Researcher: A serine stands out at this site, the one that in acyl carrier proteins normally bears the phosphopantetheine arm. Our target is an acyl carrier protein from Sphingomonadaceae, and the design is an 80-residue minibinder.

Target: MEQSRAAILETIQGIVESVLGVPGVAMTEDTTAQDVDGWDSLTHVQIIVAIEQHYNIRFSFSEVAQLENAGSLIDAVLRHTGG

Starting design: SSEALREELAELAYEVRDVFEDGEEDAFIEEFEKILRKHGVDERKIREAKRKIRELFEDEGLNVEEIINAIIEIIRKLLQ

Structure prediction before any mutation:
Amino acid sequence: MEQSRAAILETIQGIVESVLGVPGVAMTEDTTAQDVDGWDSLTHVQIIVAIEQHYNIRFSFSEVAQLENAGSLIDAVLRHTGG
Amino acid sequence: SSEALREELAELAYEVRDVFEDGEEDAFIEEFEKILRKHGVDERKIREAKRKIRELFEDEGLNVEEIINAIIEIIRKLLQ
């Protein structure tokens, strides 16, 4: 089953909330790490790894380095899941 | 500089899955040490961090995600 962008965003939001230990992180595709309290370079790695675990995928280093916002993260997930 | 150190260590921590799968644990620890020394981290703190990381790699009860998270906690304590 293919995932919609809205469904992927919802999953990412839940992972971010879980890693950061906060409820109600309202995200859009334009949301950057700087927009979210507690999202720093270290929690960024935890979030990326949790996303990889959830979808059973592996991002390349280049893909991770090119992430700019939640939209680019959705793009990366879709590239690996055939969306 | 503290931001730069954090970012370099975060990039290294992300590579742990490759390191673990390829048996490159010693090379990982050497690069971790090199980064810390480059940024002037105290040698006692470097030795302690290396010991903890080696113990994580030797713990057969941990999966890769658990090891990555544990390394991130070691990094957080170093940066305090």

Modeller: That serine is the target's Ser41, which begins a helix running through Leu42, Val45, Gln46, Val49 and Glu52. Nearby are its loop residues Asp40, Arg58 and Phe59, plus Phe61 and Val64. The binder faces them with helices 1 and 4. All the structures are predictions, and every binding outcome is computed from them, not measured.

Researcher: Each variant is compared with the baseline, the best design so far. What does Y14E/E65A/R76E do to the starting design?

Modeller: The binder's Tyr14 lies against the target's Val45, Ile48, Val49 and Val64, and hydrogen-bonds to Glu52 and the Phe59 backbone. Glu65 touches Val49, and Arg76 hydrogen-bonds to Gln46. The variant is predicted to bind far worse, with no reliable placement on the target. A carboxylate facing greasy residues and an acidic one is a plausible cause, though the three substitutions cannot be separated.

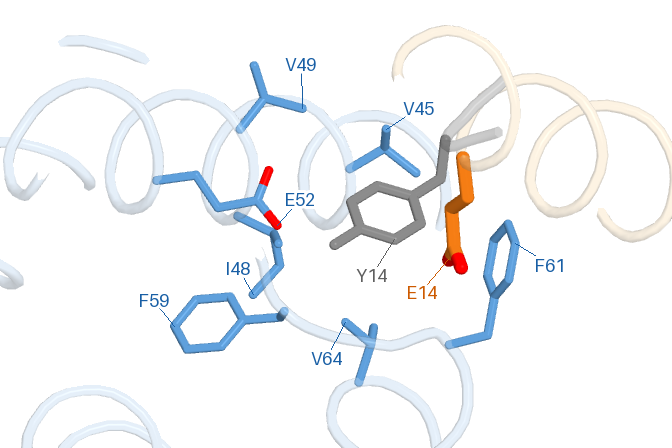
Y14E near the target's Val45, Ile48, Val49 and Glu52, with the old side chain gray, the new one orange and target residues blue. Throughout, dashed lines are the polar contacts of just the one model drawn; the description keeps to bonds found in a majority of the models.

Researcher: And A10F?

Modeller: Ala10, on helix 1, sits against the target's Ser41 and Leu42. Predicted binding is much worse, and no convincing complex forms. The helices probably approach too closely here to admit a ring.

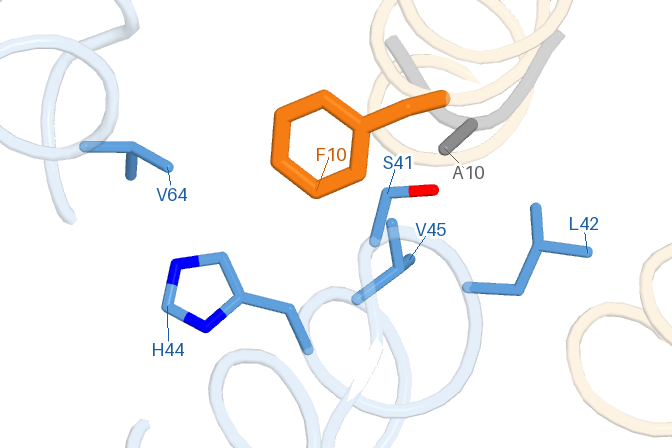
A10F with the target's Ser41, Leu42, His44 and Val45.

Researcher: What about R6K, a turn earlier?

Modeller: Arg6 makes a salt bridge with the target's Asp40 and touches Leu42. This variant is predicted to bind better and becomes the baseline. Lysine keeps both contacts and adds Ser41. Farther along, the binder's Tyr14 gains Phe61, and Arg17 hydrogen-bonds to the Phe59 backbone. The slimmer side chain may let helix 1 settle more comfortably.

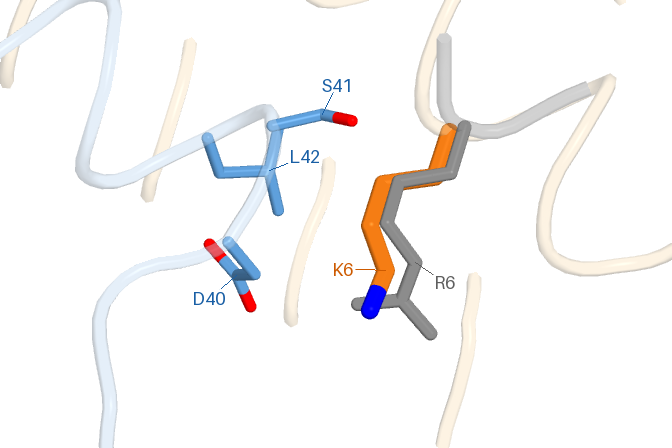
R6K beside the target's Asp40, Ser41 and Leu42.

Researcher: How does K6V/E7T/E15F compare?

Modeller: Lys6 has the contacts just described, Glu7 grazes the target's Ser41, and Glu15 rests on Phe61. The combination is predicted to bind far worse. Thr7 and Phe15 keep their predecessors' contacts, but Val6 reaches only Leu42. The gains at Tyr14 and Arg17 disappear, although Tyr14 regains its bond to the Phe59 backbone. Valine and threonine both branch at the beta carbon, which helices tolerate poorly, so that may contribute.

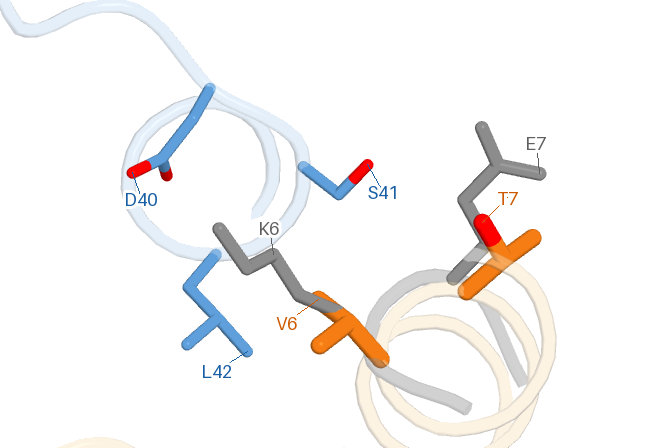
K6V and E7T near the target's Asp40, Ser41 and Leu42.

Researcher: What happens with E3M/E7R/Y14D/E15K?

Modeller: Glu3 and Glu7 only brush the target's Ser41, Glu15 touches Phe61, and Tyr14 covers the hydrophobic patch around Val45. Predicted binding is far worse, and the binder's position becomes uncertain. Both variants with an acid at position 14 behave this way, suggesting that the patch disfavors negative charge, though neither isolates it.

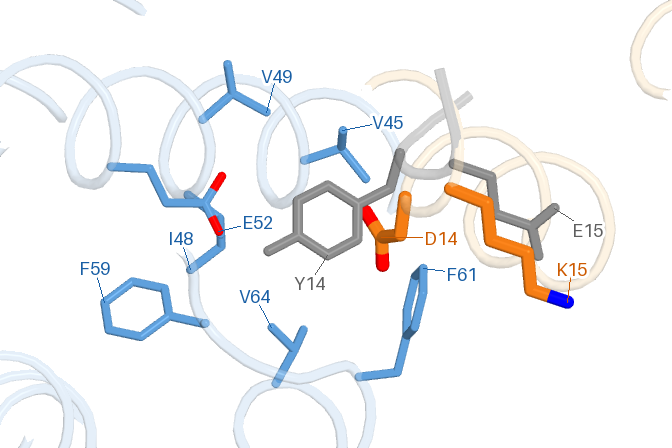
Y14D and E15K laid onto the earlier design's pose, with the target's Val45, Glu52, Phe61 and Val64.

Researcher: On helix 4, what does N69Q do?

Modeller: Asn69 hydrogen-bonds to the target's Gln46. With glutamine, the design is predicted to bind worse. Yet Gln69 keeps that bond, adds one to the Gln46 backbone and lies against the residue, so the contacts don't explain the result.

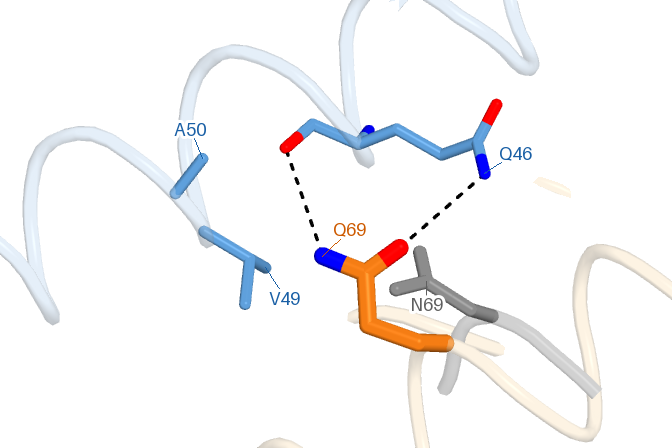
N69Q with the target's Gln46, Val49 and Ala50.

Researcher: And Y14L/E65L/I72V?

Modeller: Tyr14 spans the target's patch from Val45 to Val64 and hydrogen-bonds to Glu52. Glu65 touches Val49 and Gln53, while Ile72 touches Leu42, Val45 and Gln46. The variant is predicted to bind better, and all three substitutions enter the baseline. Leu14 retains just Val45 and Val64, Val72 gives up Val45, Leu65 adds Ala50, and the binder's Arg17 now reaches Val49. Leucine plausibly suits the nonpolar Val49 and Ala50 better than glutamate does, but the credit belongs to the set. The tyrosine's hydrogen bond is evidently dispensable here.

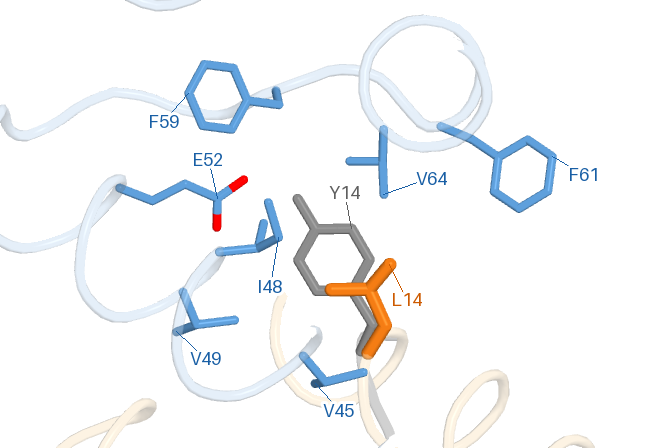
Y14L among the target's Val45, Ile48, Val49, Glu52, Phe61 and Val64.

Researcher: What about E15T?

Modeller: In this baseline, Glu15 has no consistent partner on the target. Predicted binding is essentially unchanged, so glutamate stays. Thr15 does touch the target's Phe61, but that contact seems too peripheral to matter.

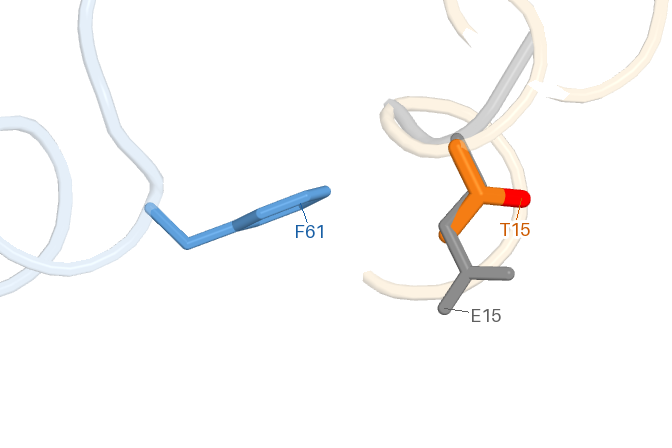
E15T beside the target's Phe61.

Researcher: How does A10L fare?

Modeller: Ala10 still nestles against the target's Ser41 and Leu42. The leucine version is predicted to bind far worse. Leu10 meets Val45 instead, and contacts shift throughout. The binder's Lys6 loses its bridge to Asp40, Arg17 leaves Val49 and Leu65 leaves Gln53, while the binder's Glu11 and Val64 pick up Phe61 and Gln53 respectively. As with phenylalanine, bulk here probably pushes the helix out of place.

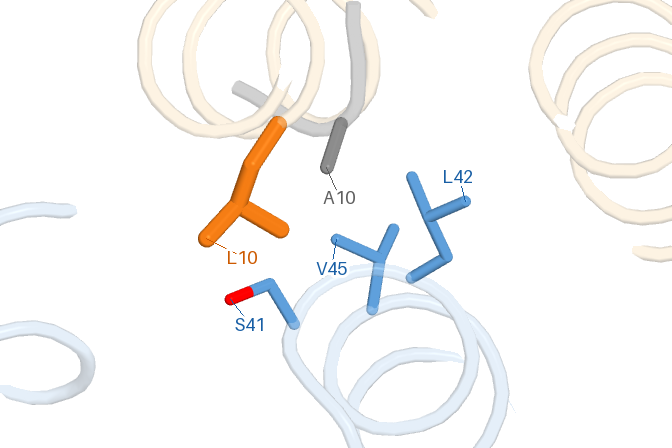
A10L with the target's Ser41, Leu42 and Val45.

Researcher: What comes of A13G/R17M/L65F/R76F?

Modeller: Ala13 skims the target's Val45. Arg17 forms a salt bridge with Glu52, hydrogen-bonds to the Phe59 backbone, and touches Val49 and the like-charged Arg58. Leu65 covers Val49, Ala50 and Gln53, and Arg76 now pairs with Asp40 and leans on Leu42. The prediction is much worse binding, without a trustworthy pose. Removing two salt bridges could account for it, as could the added rings or a helix loosened by glycine.

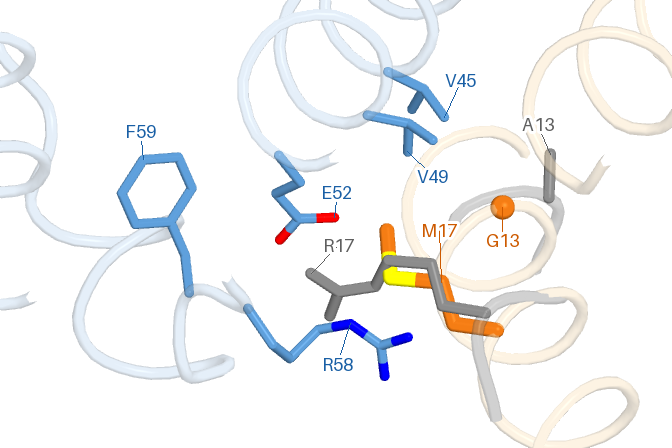
R17M and A13G laid onto the earlier design's pose, with the target's Val45, Glu52, Arg58 and Phe59.

Researcher: And E7Y/A13W/R17Q/D18E?

Modeller: Glu7 and Ala13 lightly touch the target's Ser41 and Val45 respectively. Arg17 pairs with Glu52, and Asp18 with Arg58. This variant is also predicted to bind far worse, and its placement is unresolved. Losing Arg17 is common to this variant and the previous one, which hints that its charge matters, but tryptophan might simply crowd Val45.

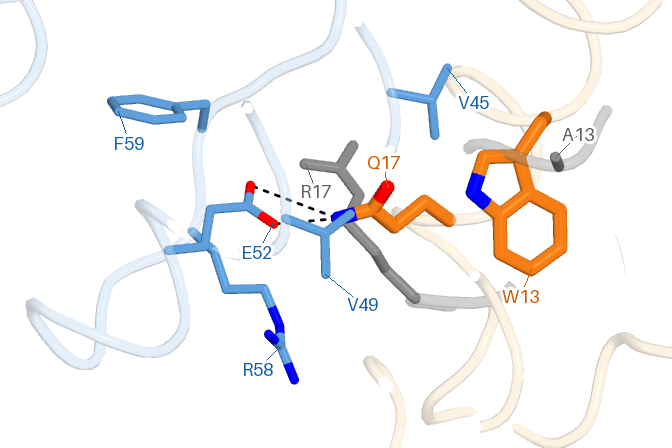
R17Q and A13W near the target's Val45, Glu52, Arg58 and Phe59.

Researcher: What does L14I/L65A/I68V/L79Y do?

Modeller: Leu14 contacts the target's Val45 and Val64, Leu65 covers Val49, Ala50 and Gln53, Ile68 touches Val49, and Leu79 grazes Leu42. Together the substitutions are predicted to bind far worse. Ile14 adds Ile48 and Val68 keeps Val49, but Ala65 hardly reaches Val49 or Gln53. Tyr79 finds no lasting partner, and the binder's Arg76 slips off Leu42. Thinner hydrophobic coverage from helix 4 is a reasonable suspect.

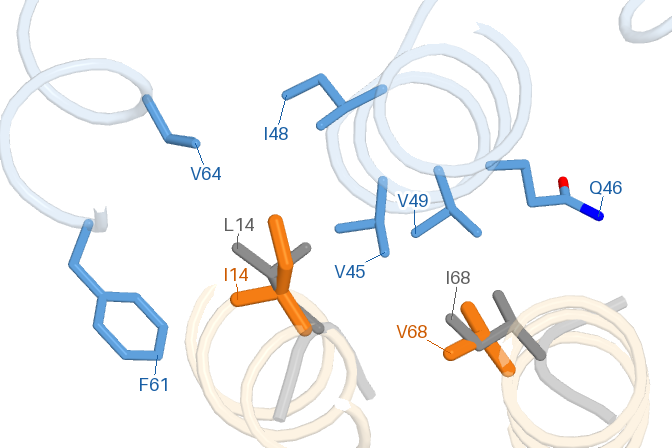
L14I and I68V with the target's Val45, Ile48, Val49 and Val64.

Researcher: What about K6W?

Modeller: Lys6 pairs with the target's Asp40 and lies along Leu42. Tryptophan makes predicted binding far worse. It keeps Leu42 but cannot form the salt bridge, and its broad, rigid ring may fit this corner badly. This variant alone cannot distinguish charge from shape.

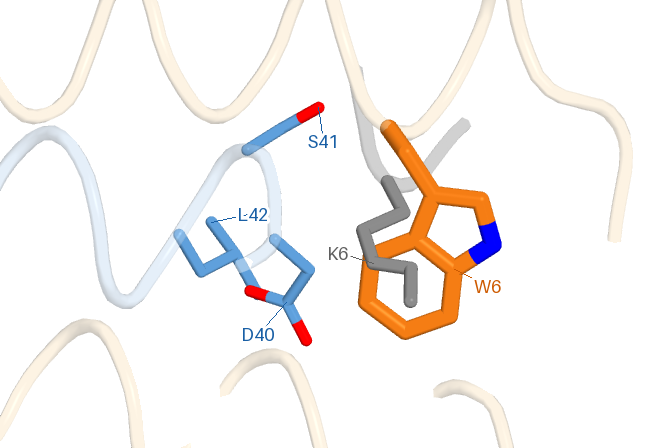
K6W beside the target's Asp40, Ser41 and Leu42.

Researcher: And K6L/E21R/I68V/R76Q?

Modeller: Lys6 and Arg76 each contact the target's Asp40 and Leu42, Glu21 pairs with Arg58, and Ile68 touches Val49. The variant is predicted to bind about as well as the baseline, which stays. Leu6 keeps Leu42, Val68 adds Gln46, Arg21 has no stable partner, and Gln76 just brushes Leu42 and Thr43. Three salt bridges vanish without a net cost, so tryptophan's trouble at position 6 more likely comes from its shape.

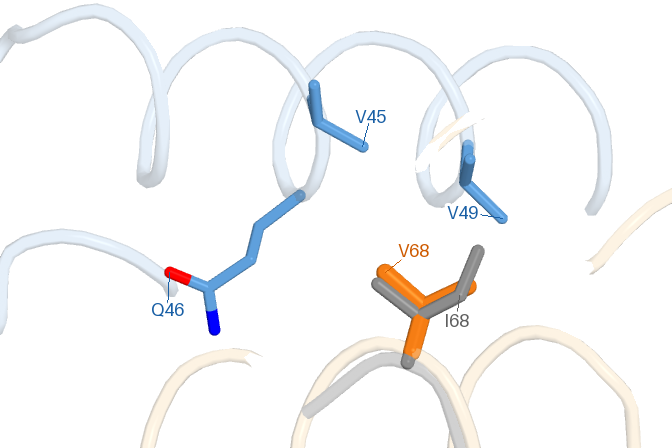
I68V with the target's Val45, Gln46 and Val49.

Researcher: How does K6L/A10G/A13L/E25A compare?

Modeller: Lys6 meets the target's Asp40 and Leu42, Ala10 meets Ser41 and Leu42, and Ala13 skims Val45. Glu25, on helix 2, makes no regular contact. This one is predicted to bind better and becomes the baseline. Leu6 holds Leu42, Gly10 only grazes Ser41, Leu42 and Val45, and Ala25 stays clear. Leu13 now rests on Val45, as does the binder's Ile68, while Leu14 leaves it. Glycine may allow a close approach while Leu13 fills the neighboring space, though no substitution can be credited alone.

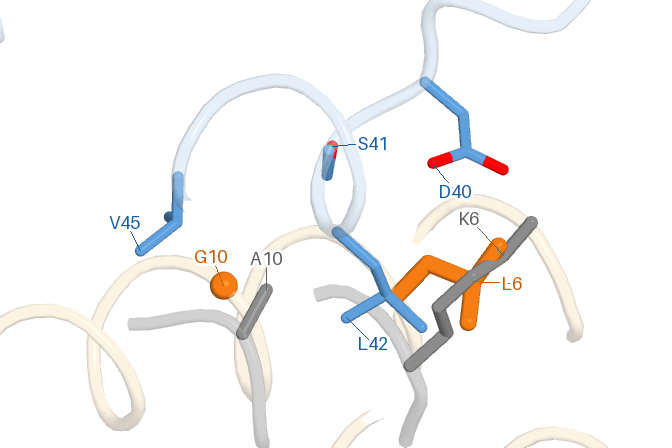
K6L and A10G near the target's Asp40, Ser41, Leu42 and Val45.

Researcher: What happens with E7H/L65M/N69Q/I75F?

Modeller: Glu7 brushes the target's Ser41, Leu65 covers Val49, Ala50 and Gln53, Asn69 hydrogen-bonds to Gln46, and Ile75 touches Leu42. Predicted binding hardly moves, so none is kept. His7 and Phe75 preserve the old contacts, and Met65 adds Gln46, but Gln69 loses the hydrogen bond. The binder's Leu6, Leu13 and Leu14 gain Ser41, Leu42 and Val45 respectively, while Ile68 loses Val45. The gains and losses may cancel.

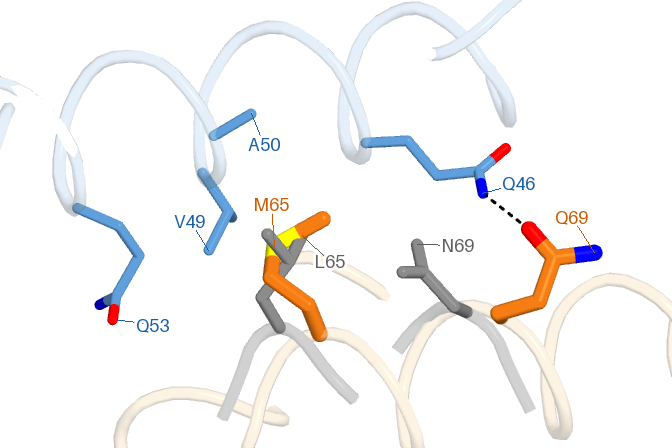
L65M and N69Q with the target's Gln46, Val49, Ala50 and Gln53.

Researcher: Which design is best overall?

Modeller: The one carrying R6L/A10G/A13L/Y14L/E25A/E65L/I72V relative to the start. It is predicted to bind far better than the starting design, with a confidently modelled interface.

Final design: SSEALLEELGELLLEVRDVFEDGEADAFIEEFEKILRKHGVDERKIREAKRKIRELFEDEGLNVLEIINAIVEIIRKLLQ

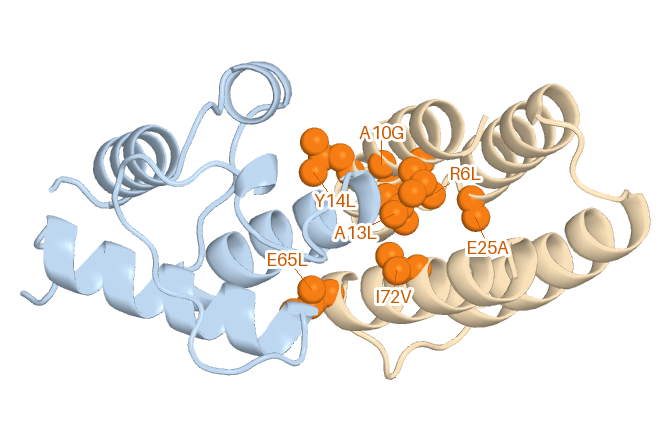
The final complex, with the target pale blue, the binder pale orange and the side chains that differ from the start as orange spheres.

Researcher: So what does this target want from a binder?

Modeller: The predictions favor medium-sized aliphatic side chains along its exposed helix. The binder's Leu6, Val72 and Ile75 surround the target's Leu42, Leu13 and Ile68 cover Val45, and Leu65 lies over Val49 and Ala50. Leu14 reaches across to Phe61 and Val64. Position 10, facing Ser41, is best kept tiny, as alanine or glycine.

Around that core, the favored design has Arg17 meeting the target's Glu52 and Phe59 backbone, and Asn69 meeting Gln46. Asp18 and Glu21 pair with the target's Arg58, and Arg76 with Asp40, although the bridges from positions 21 and 76 appear negotiable.

The clearest things to avoid are bulk at position 10 and tryptophan at 6. Glutamine at 69 is also disfavored on its own. Acids at 14, alanine at 65 and replacing Arg17 look unfavorable too, though that evidence comes only from combined substitutions.